Target, a signal peptidase from Cyanophyceae (possibly one domain of it): MVVPFDTRLLDEVLVEQQENREQERQQVLQQVLAWLEQSGSHYGIDSAYIFGSVLRPGRFHDGSDVDLGVETMHSVKQIEAIAALSMALLREVDIVDLRYCHFAHRVREAGLLWMRDS

Starting nanobody, numbered sequentially rather than by an antibody scheme: QVQLVESGGGLVQPGGSLRLSCAASGSTISNNIMGWYRQAPGKQRELVAHITSSDRTVYADSVKGRFTISRDNAKNTVYLQMNSLKPEDTAVYYCNEARRVYVDGGRLTGNPGSSWGQGTQVTVSS

Backbone model:
């Protein structure tokens, strides 16, 4: 007699992993927004888009980087900003200056806009 | 469906002024981040100004002190007052509405994204 594979335990583990990844995704989004509010002015960032997998439930994993597209920035501080945010998140970070970015239209269409409100 | 209709563009001499309007329908501008972008021929579209639901503003360095973004929530309309116009301000100006992502109990909810108008031409030339 061939006994069918019982996937209930594996399914429970997979659901828990998905929930933990979603909690991590939300935490990272909150950390990016907090960093922009607390530190963004040092780098001249007053308006920026968060984009990429961090905006997509189920697409963000432990190894996923964080993508930020800035509308304003002190260009000489871009590398410092990447390093500072990467340290704050313990993740690889890319910060793109949308003034010189050939795919800026995609970022602006689908990204999460943050703007300094205080 | 959100519709944004720009108006007020035209031909103006250097040093002149124009006021652009963006009438929104299908959304309430007081709940969202509104903005103006511009695109000159052969160049990428660039931010001109943003305004938040609490009337905070951000301007591109190239327009600070000359341009003012404002809104009239009763008319569901956003404005761009452009003073001391220069030839380099020549562009198509686009109105933008960015949906605000709401924080609910420490979670971000809602769908990010934006809507764009079709644009209005501003030409600064003698």
């Amino acid at each position: 007699m061939v006994v069918p594979f019982d996937t209930r335990l594996l399914d429970e583990v997979l659901v828990e992993q998905q929930e933990n990844r979603e909690q991590e995704r939300q935490q990272v989004l909150q950390q990016v927004l907090a960093w922009l509010e607390q530190s963004g002015s040092h780098y001249g960032i007053d308006s920026a888009y968060i984009f990429g997998s961090v905006l997509r439930p189920g697409r963000f994993h432990d190894g996923s980087d964080v993508d930020l597209g800035v509308e304003t920035m002190h260009s000489v501080k871009q590398i410092e900003a990447i390093a500072a945010l990467s340290m704050a998140l313990l993740r690889e970070v890319d910060i793109v200056d949308l003034r010189y970015c050939h795919f800026a239209h995609r970022v602006r269409e689908a990204g999460l806009l943050w703007m300094r409100d205080s | 469906q959100v519709q944004l209709v720009e108006s007020g563009g035209g031909l103006v001499q250097p040093g002149g002024s124009l006021r652009l309007s963006c009438a929104a329908s299908g959304s309430t501008i007081s709940n969202n981040i509104m903005g103006w972008y511009r695109q000159a021929p052969g160049k990428q579209r660039e931010l001109v100004a943003h305004i938040t639901s609490s009337d905070r503003t951000v301007y591109a360095d190239s327009v600070k002190g000359r341009f003012t973004i404002s809104r009239d929530n009763a008319k569901n309309t956003v404005y761009l007052q452009m003073n001391s116009l220069k030839p380099e301000d020549t562009a198509v100006y686009y109105c933008n509405e960015a949906r605000r992502v709401y924080v609910d109990g420490g979670r971000l909810t809602g769908n990010p994204g934006s809507s764009w108008g079709q644009g209005t031409q501003v030409t600064v030339s003698s």

The site centres on the target's strand from Leu112 to Met115, flanked by the Asp117 loop and by helices carrying Glu22 to Leu33 and Arg108. The nanobody's CDR1 and CDR2 meet the strand, CDR2 also reaches the loop, and CDR3 extends to the helices. All structures and binding effects here are computed, with no experimental measurements behind them.

Step 1 mutates the nanobody's Ile51 to Pro, Arg100 to Tyr and Arg107 to Gln, for a large predicted loss. No reliable binding mode emerges. The arginines had formed salt bridges with target Asp117 and Glu22, and proline may distort CDR2, but these effects can't be separated.

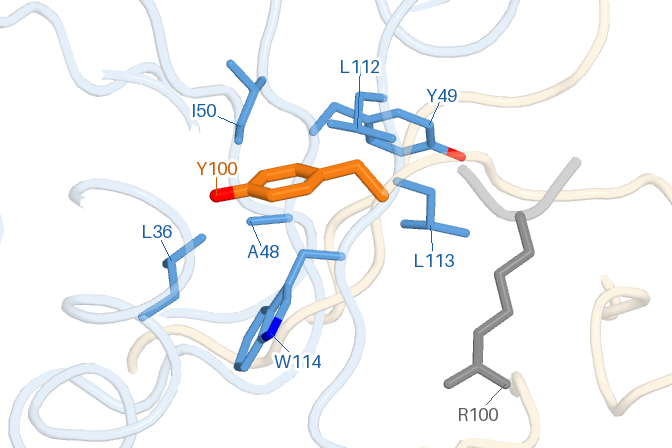
Arg100 to Tyr, overlaid on the earlier pose near target Tyr49 and Leu113, with the old side chain gray, the new orange and target residues blue. Only one of the repeated predictions is pictured each time, with dashes for its possible hydrogen bonds; only those that persist from model to model count as bonds in the text.

Step 2, Arg56 to His with Val58 to Lys, is predicted to be very harmful, and the complex can't be modelled confidently. Arg56 had hydrogen-bonded to the backbone of target Asp117, while Val58 lay against target Asp46 and Met115. Histidine may lack the reach, and lysine may suit the methionine poorly.

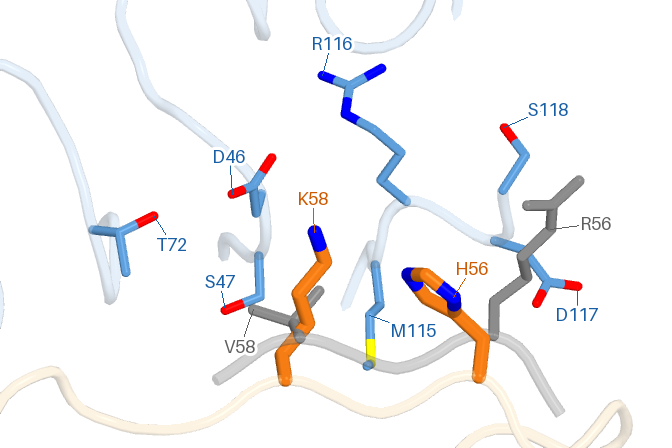
Arg56 to His and Val58 to Lys near target Asp46, Met115 and Asp117.

In step 3, Ile33 to Val and Thr52 to Ser are expected to enhance affinity. Valine still rests on target Leu113 and Met115. Serine keeps the Met115 contact and the hydrogen bond to target Asp117, though it no longer packs against that aspartate. Slightly smaller side chains may fit more comfortably here. This becomes the current lead.

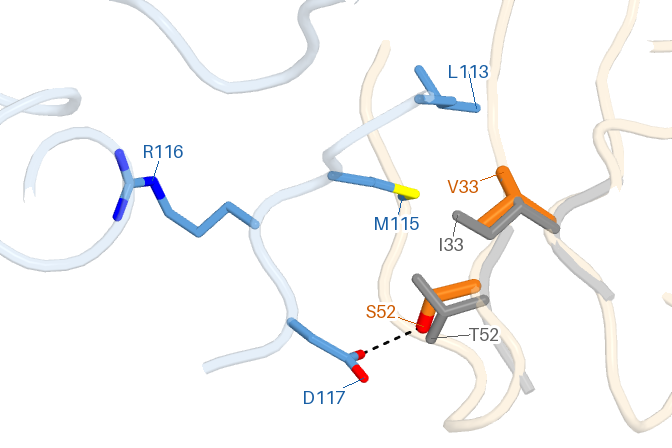
Thr52 to Ser and Ile33 to Val beside target Leu113, Met115 and Asp117.

Step 4 combines Ser52 to Thr, Asp104 to Glu and Gly113 to Arg, which is predicted to be severely damaging. The binding mode becomes uncertain. Threonine was already accommodated in the starting design and Asp104 had no stable contact, so one suspect is arginine crowding target Glu109 to Gly111, which the glycine only grazed.

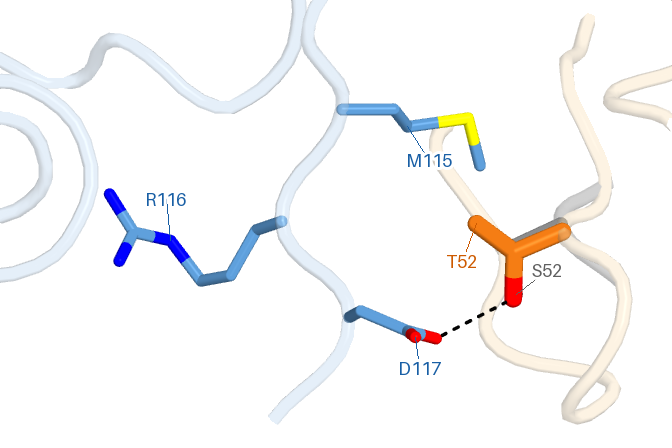
Ser52 to Thr near target Met115 and Asp117.

Ile51 to Lys, Thr57 to Lys and Gly113 to Ser, in step 5, are predicted to be harmless. All three positions stay at the fringe of the interface, which probably explains the tolerance. Elsewhere, nanobody Arg100 regains a salt bridge to target Asp117 while Ser54 loses its hydrogen bond there. The current lead stays.

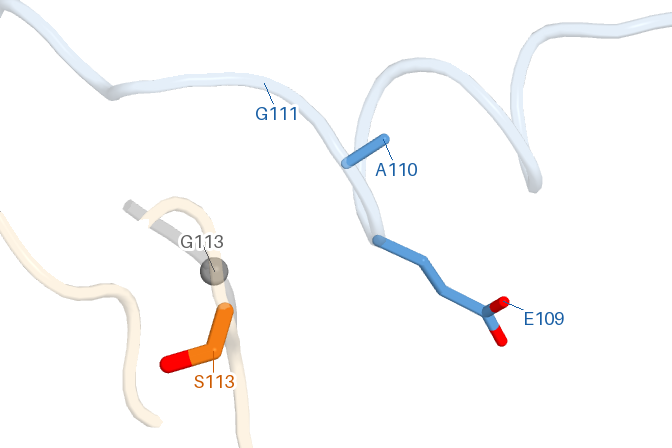
Gly113 to Ser beside target Glu109, Ala110 and Gly111.

Step 6 brings Val58 to Thr, Arg107 to Pro and Ser114 to Ala, and is expected to reduce affinity sharply. Threonine loosens the packing on target Asp46 and Met115, proline drops the salt bridge to target Glu22, and alanine loses hydrogen bonds to the backbone of target Arg108 and Glu109. Nanobody Arg56 also ends up near the like-charged target Arg116.

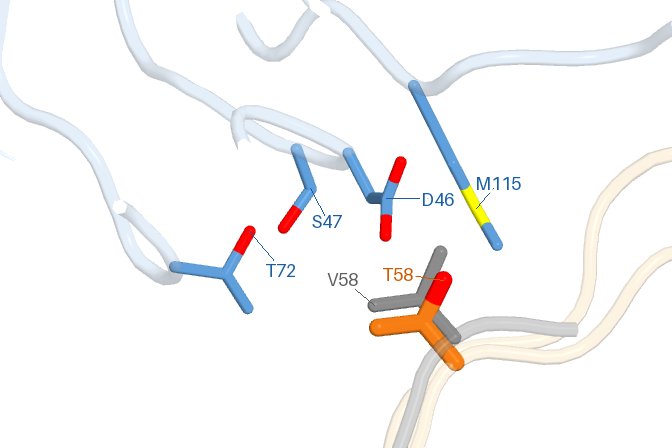
Val58 to Thr near target Asp46, Thr72 and Met115.

Val33 to Ala plus Val58 to Asn makes step 7 a large predicted loss, with no dependable model of the complex. Both valines had covered target Met115, so a smaller and a more polar replacement plausibly leave that greasy patch underfilled.

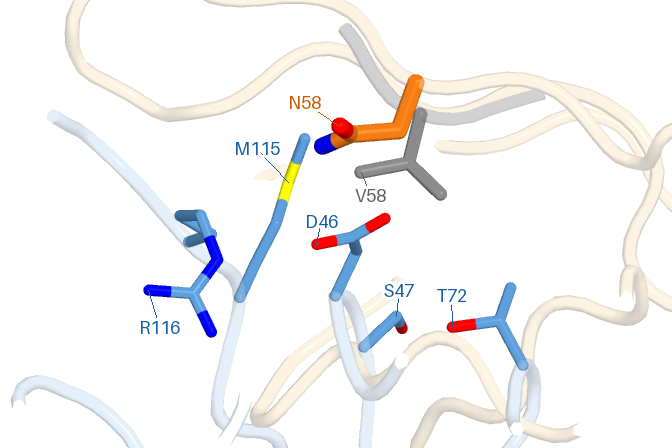
Val58 to Asn, overlaid on the earlier pose near target Asp46 and Met115.

Step 8 tries Val33 to Met, Arg56 to Lys and Arg107 to Gln, a set predicted to be very harmful. Methionine adds a contact with target Trp114, and lysine stays against target Asp117. Glutamine, however, loses the Glu22 salt bridge, and nanobody Gln44 and Leu108 lose hydrogen bonds too, suggesting a wider shift in fit.

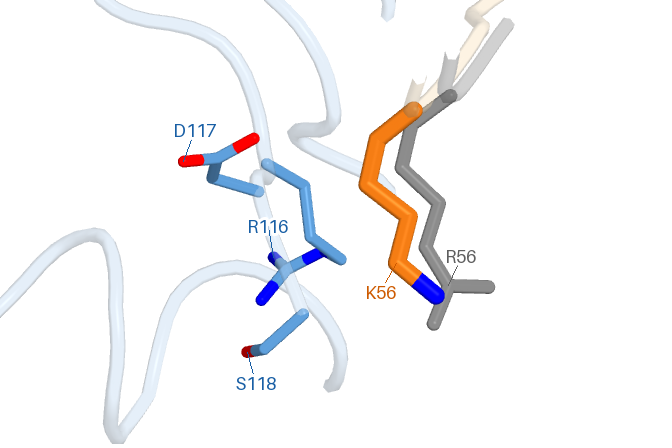
Arg56 to Lys beside target Arg116, Asp117 and Ser118.

In step 9, Ile51 to Phe, Val58 to Met and Arg107 to Ala are expected to reduce affinity greatly. No trustworthy pose is found. Alanine cannot pair with target Glu22, and methionine may be too long for valine's place against target Met115.

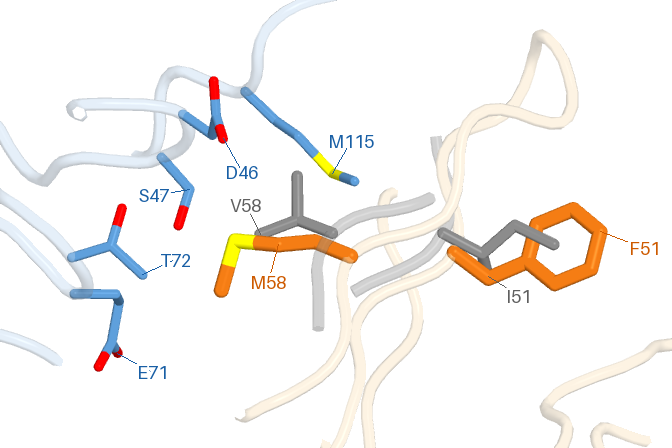
Val58 to Met and Ile51 to Phe near target Asp46, Glu71 and Met115.

Step 10, with Arg107 to His, Leu108 to Val and Ser114 to Phe, is predicted to be advantageous. Histidine trades the Glu22 salt bridge for a hydrogen bond and packing with target Gln26, so that bridge is dispensable here. Valine keeps the backbone bond to Gln26 and extends its contact from target Leu29 to Gln30 and Leu33. Phenylalanine replaces serine's hydrogen bonds with packing on target Arg108 and Glu109.

Nanobody Pro112 and Trp116 lose some packing, but its Arg99 now touches target Leu112 and hydrogen-bonds to the backbone of Glu109 and Leu113. CDR3 seems better seated, though no single mutation can take the credit. All three carry into the current lead.

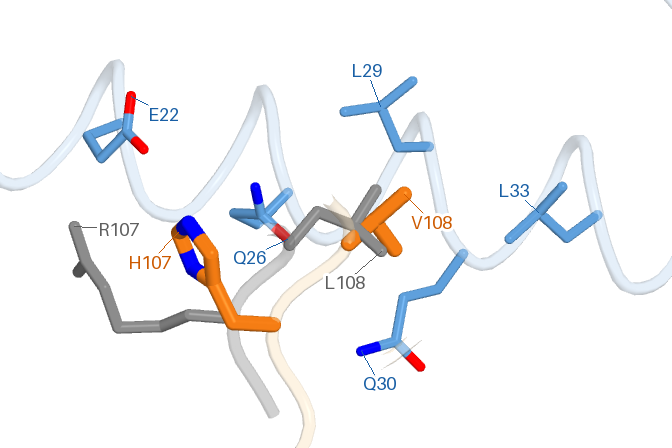
Leu108 to Val and Arg107 to His along target Glu22, Gln26, Leu29 and Leu33.

Ala98 to Pro and Phe114 to Glu, in step 11, are predicted to be tolerated. Proline sits on target Leu113 as alanine did. Glutamate gives up packing on target Arg108 but hydrogen-bonds to the Glu109 backbone, so an aromatic ring appears optional. Neither mutation is kept.

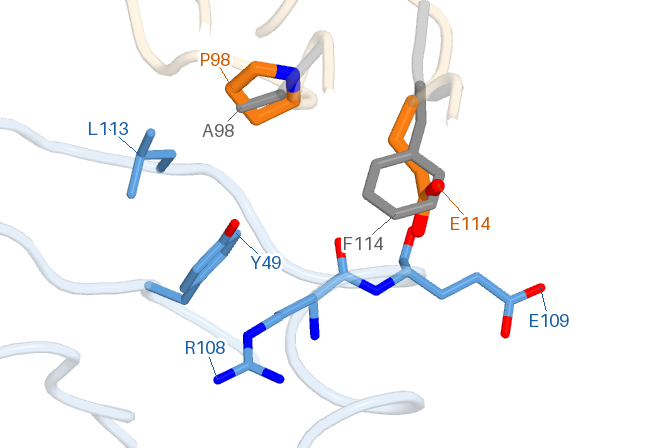
Phe114 to Glu and Ala98 to Pro near target Arg108, Glu109 and Leu113.

Step 12 pairs Ser54 to Leu with Arg100 to Lys, for a predicted loss. Lysine gains a salt bridge to target Asp117 and packs on Leu113, both of which arginine only brushed. Leucine, though, replaces a hydrogen bond to Asp117 with a nonpolar contact, and shielding that charge may cost more than lysine returns.

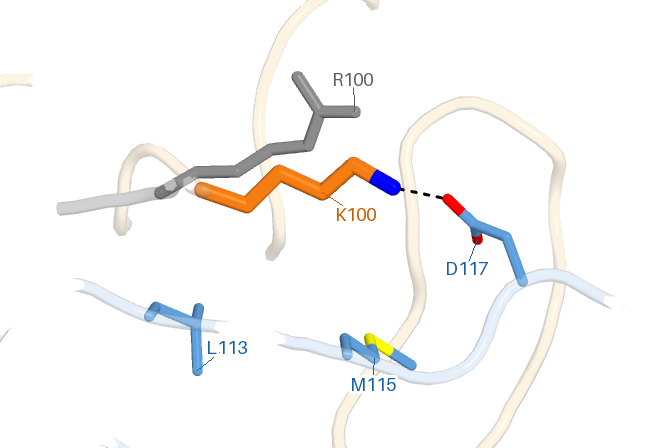
Arg100 to Lys near target Leu113, Met115 and Asp117.

Arg56 to Tyr and Val108 to Leu make step 13 strongly damaging in the prediction. Tyrosine lies along target Arg116 to Ser118 but lacks arginine's hydrogen bond to the Ser118 backbone. Leucine loses the bond to target Gln26 and the Leu33 contact, while nanobody Ala98 and Arg99 lose packing on the strand. Earlier leads carried leucine, so its fit may depend on its neighbours.

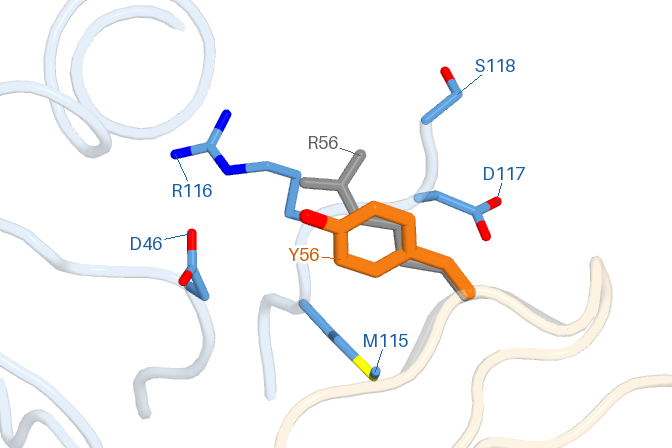
Arg56 to Tyr beside target Arg116, Asp117 and Ser118.

Step 14, His50 to Phe with Ile51 to Arg, is predicted to be very harmful and leaves the pose unresolved. His50 had hydrogen-bonded to target Ser47 while packing on Leu113 and Met115, and phenylalanine can only pack. Since position 51 accepted lysine earlier, the histidine mutation is the likelier cause.

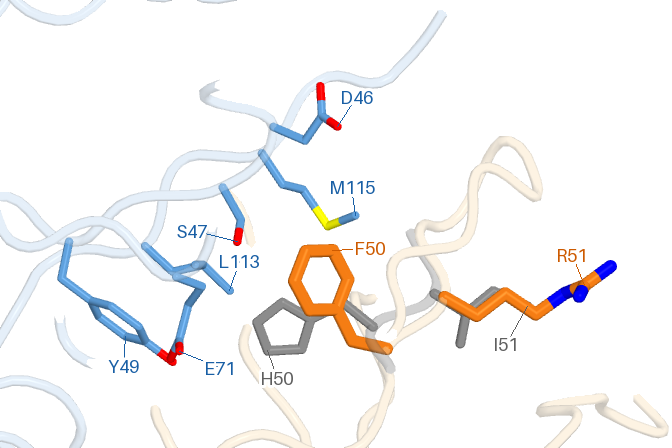
His50 to Phe and Ile51 to Arg near target Ser47, Leu113 and Met115.

Step 15 mutates Arg100 to Gly and Val108 to Ile, giving a large predicted loss. Local contacts explain little, as isoleucine keeps valine's partners and Arg100 hardly touched the target. Nanobody Arg99, however, loses its hold on target Glu109, Leu112 and Leu113, perhaps because the neighbouring glycine loosens CDR3.

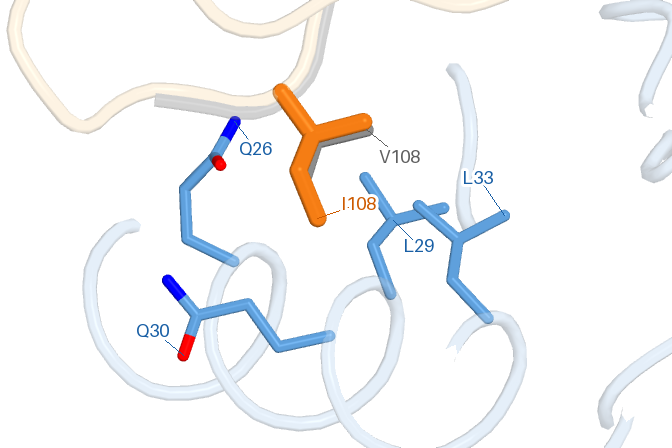
Val108 to Ile against target Gln26, Leu29, Gln30 and Leu33.

In step 16, Ser52 to Arg and Ser53 to Trp are expected to reduce affinity drastically, and no credible pose results. Ser52 had fitted against target Met115 and hydrogen-bonded to Asp117, with Ser53 just alongside. Two bulky residues probably overfill this space.

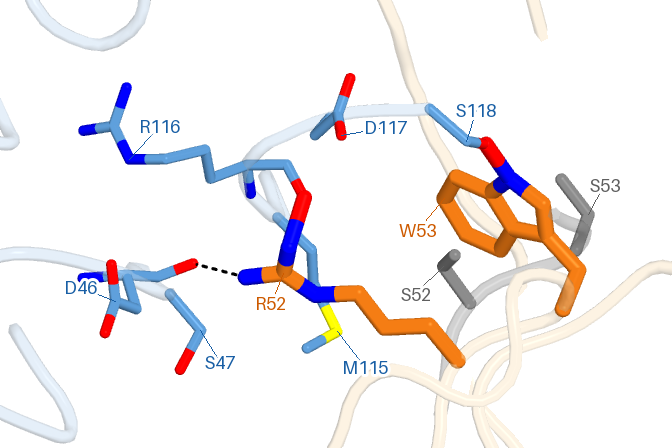
Ser52 to Arg and Ser53 to Trp near target Met115 and Asp117.

The best design comes from step 10. It carries Val33, Ser52, His107, Val108 and Phe114, has a confidently modelled interface and shows a large predicted gain over the start: QVQLVESGGGLVQPGGSLRLSCAASGSTISNNVMGWYRQAPGKQRELVAHISSSDRTVYADSVKGRFTISRDNAKNTVYLQMNSLKPEDTAVYYCNEARRVYVDGGHVTGNPGFSWGQGTQVTVSS

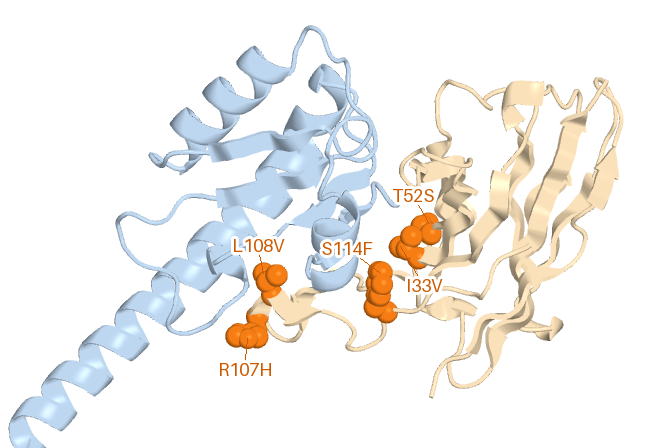
The final complex, with the target pale blue, the nanobody pale orange and side chains that differ from the start as orange spheres.

Overall, the predictions favor compact hydrophobic cover over target Leu113 and Met115, supplied by nanobody Val33, Val58 and Ala98, with His50 adding a hydrogen bond to target Ser47. Around target Asp117 they favor small hydroxyl side chains at nanobody positions 52 and 54, and arginine at 56.

In CDR3, they favor Arg99 and Val101 pairing with the backbone of target Leu113, a hydrogen-bonding side chain at 107 facing target Gln26, and valine at 108 against target Leu29 and Leu33. Position 114 is more permissive. The framework's Tyr37, Gln44 and Arg45 also hydrogen-bond to the target, but are never varied.

The changes to avoid appear to be bulk at nanobody positions 52 and 53, replacement of His50, Arg56 or Val58, and anything that pulls Arg99 off the target strand. Because every step combines mutations, these position-level preferences remain inferences.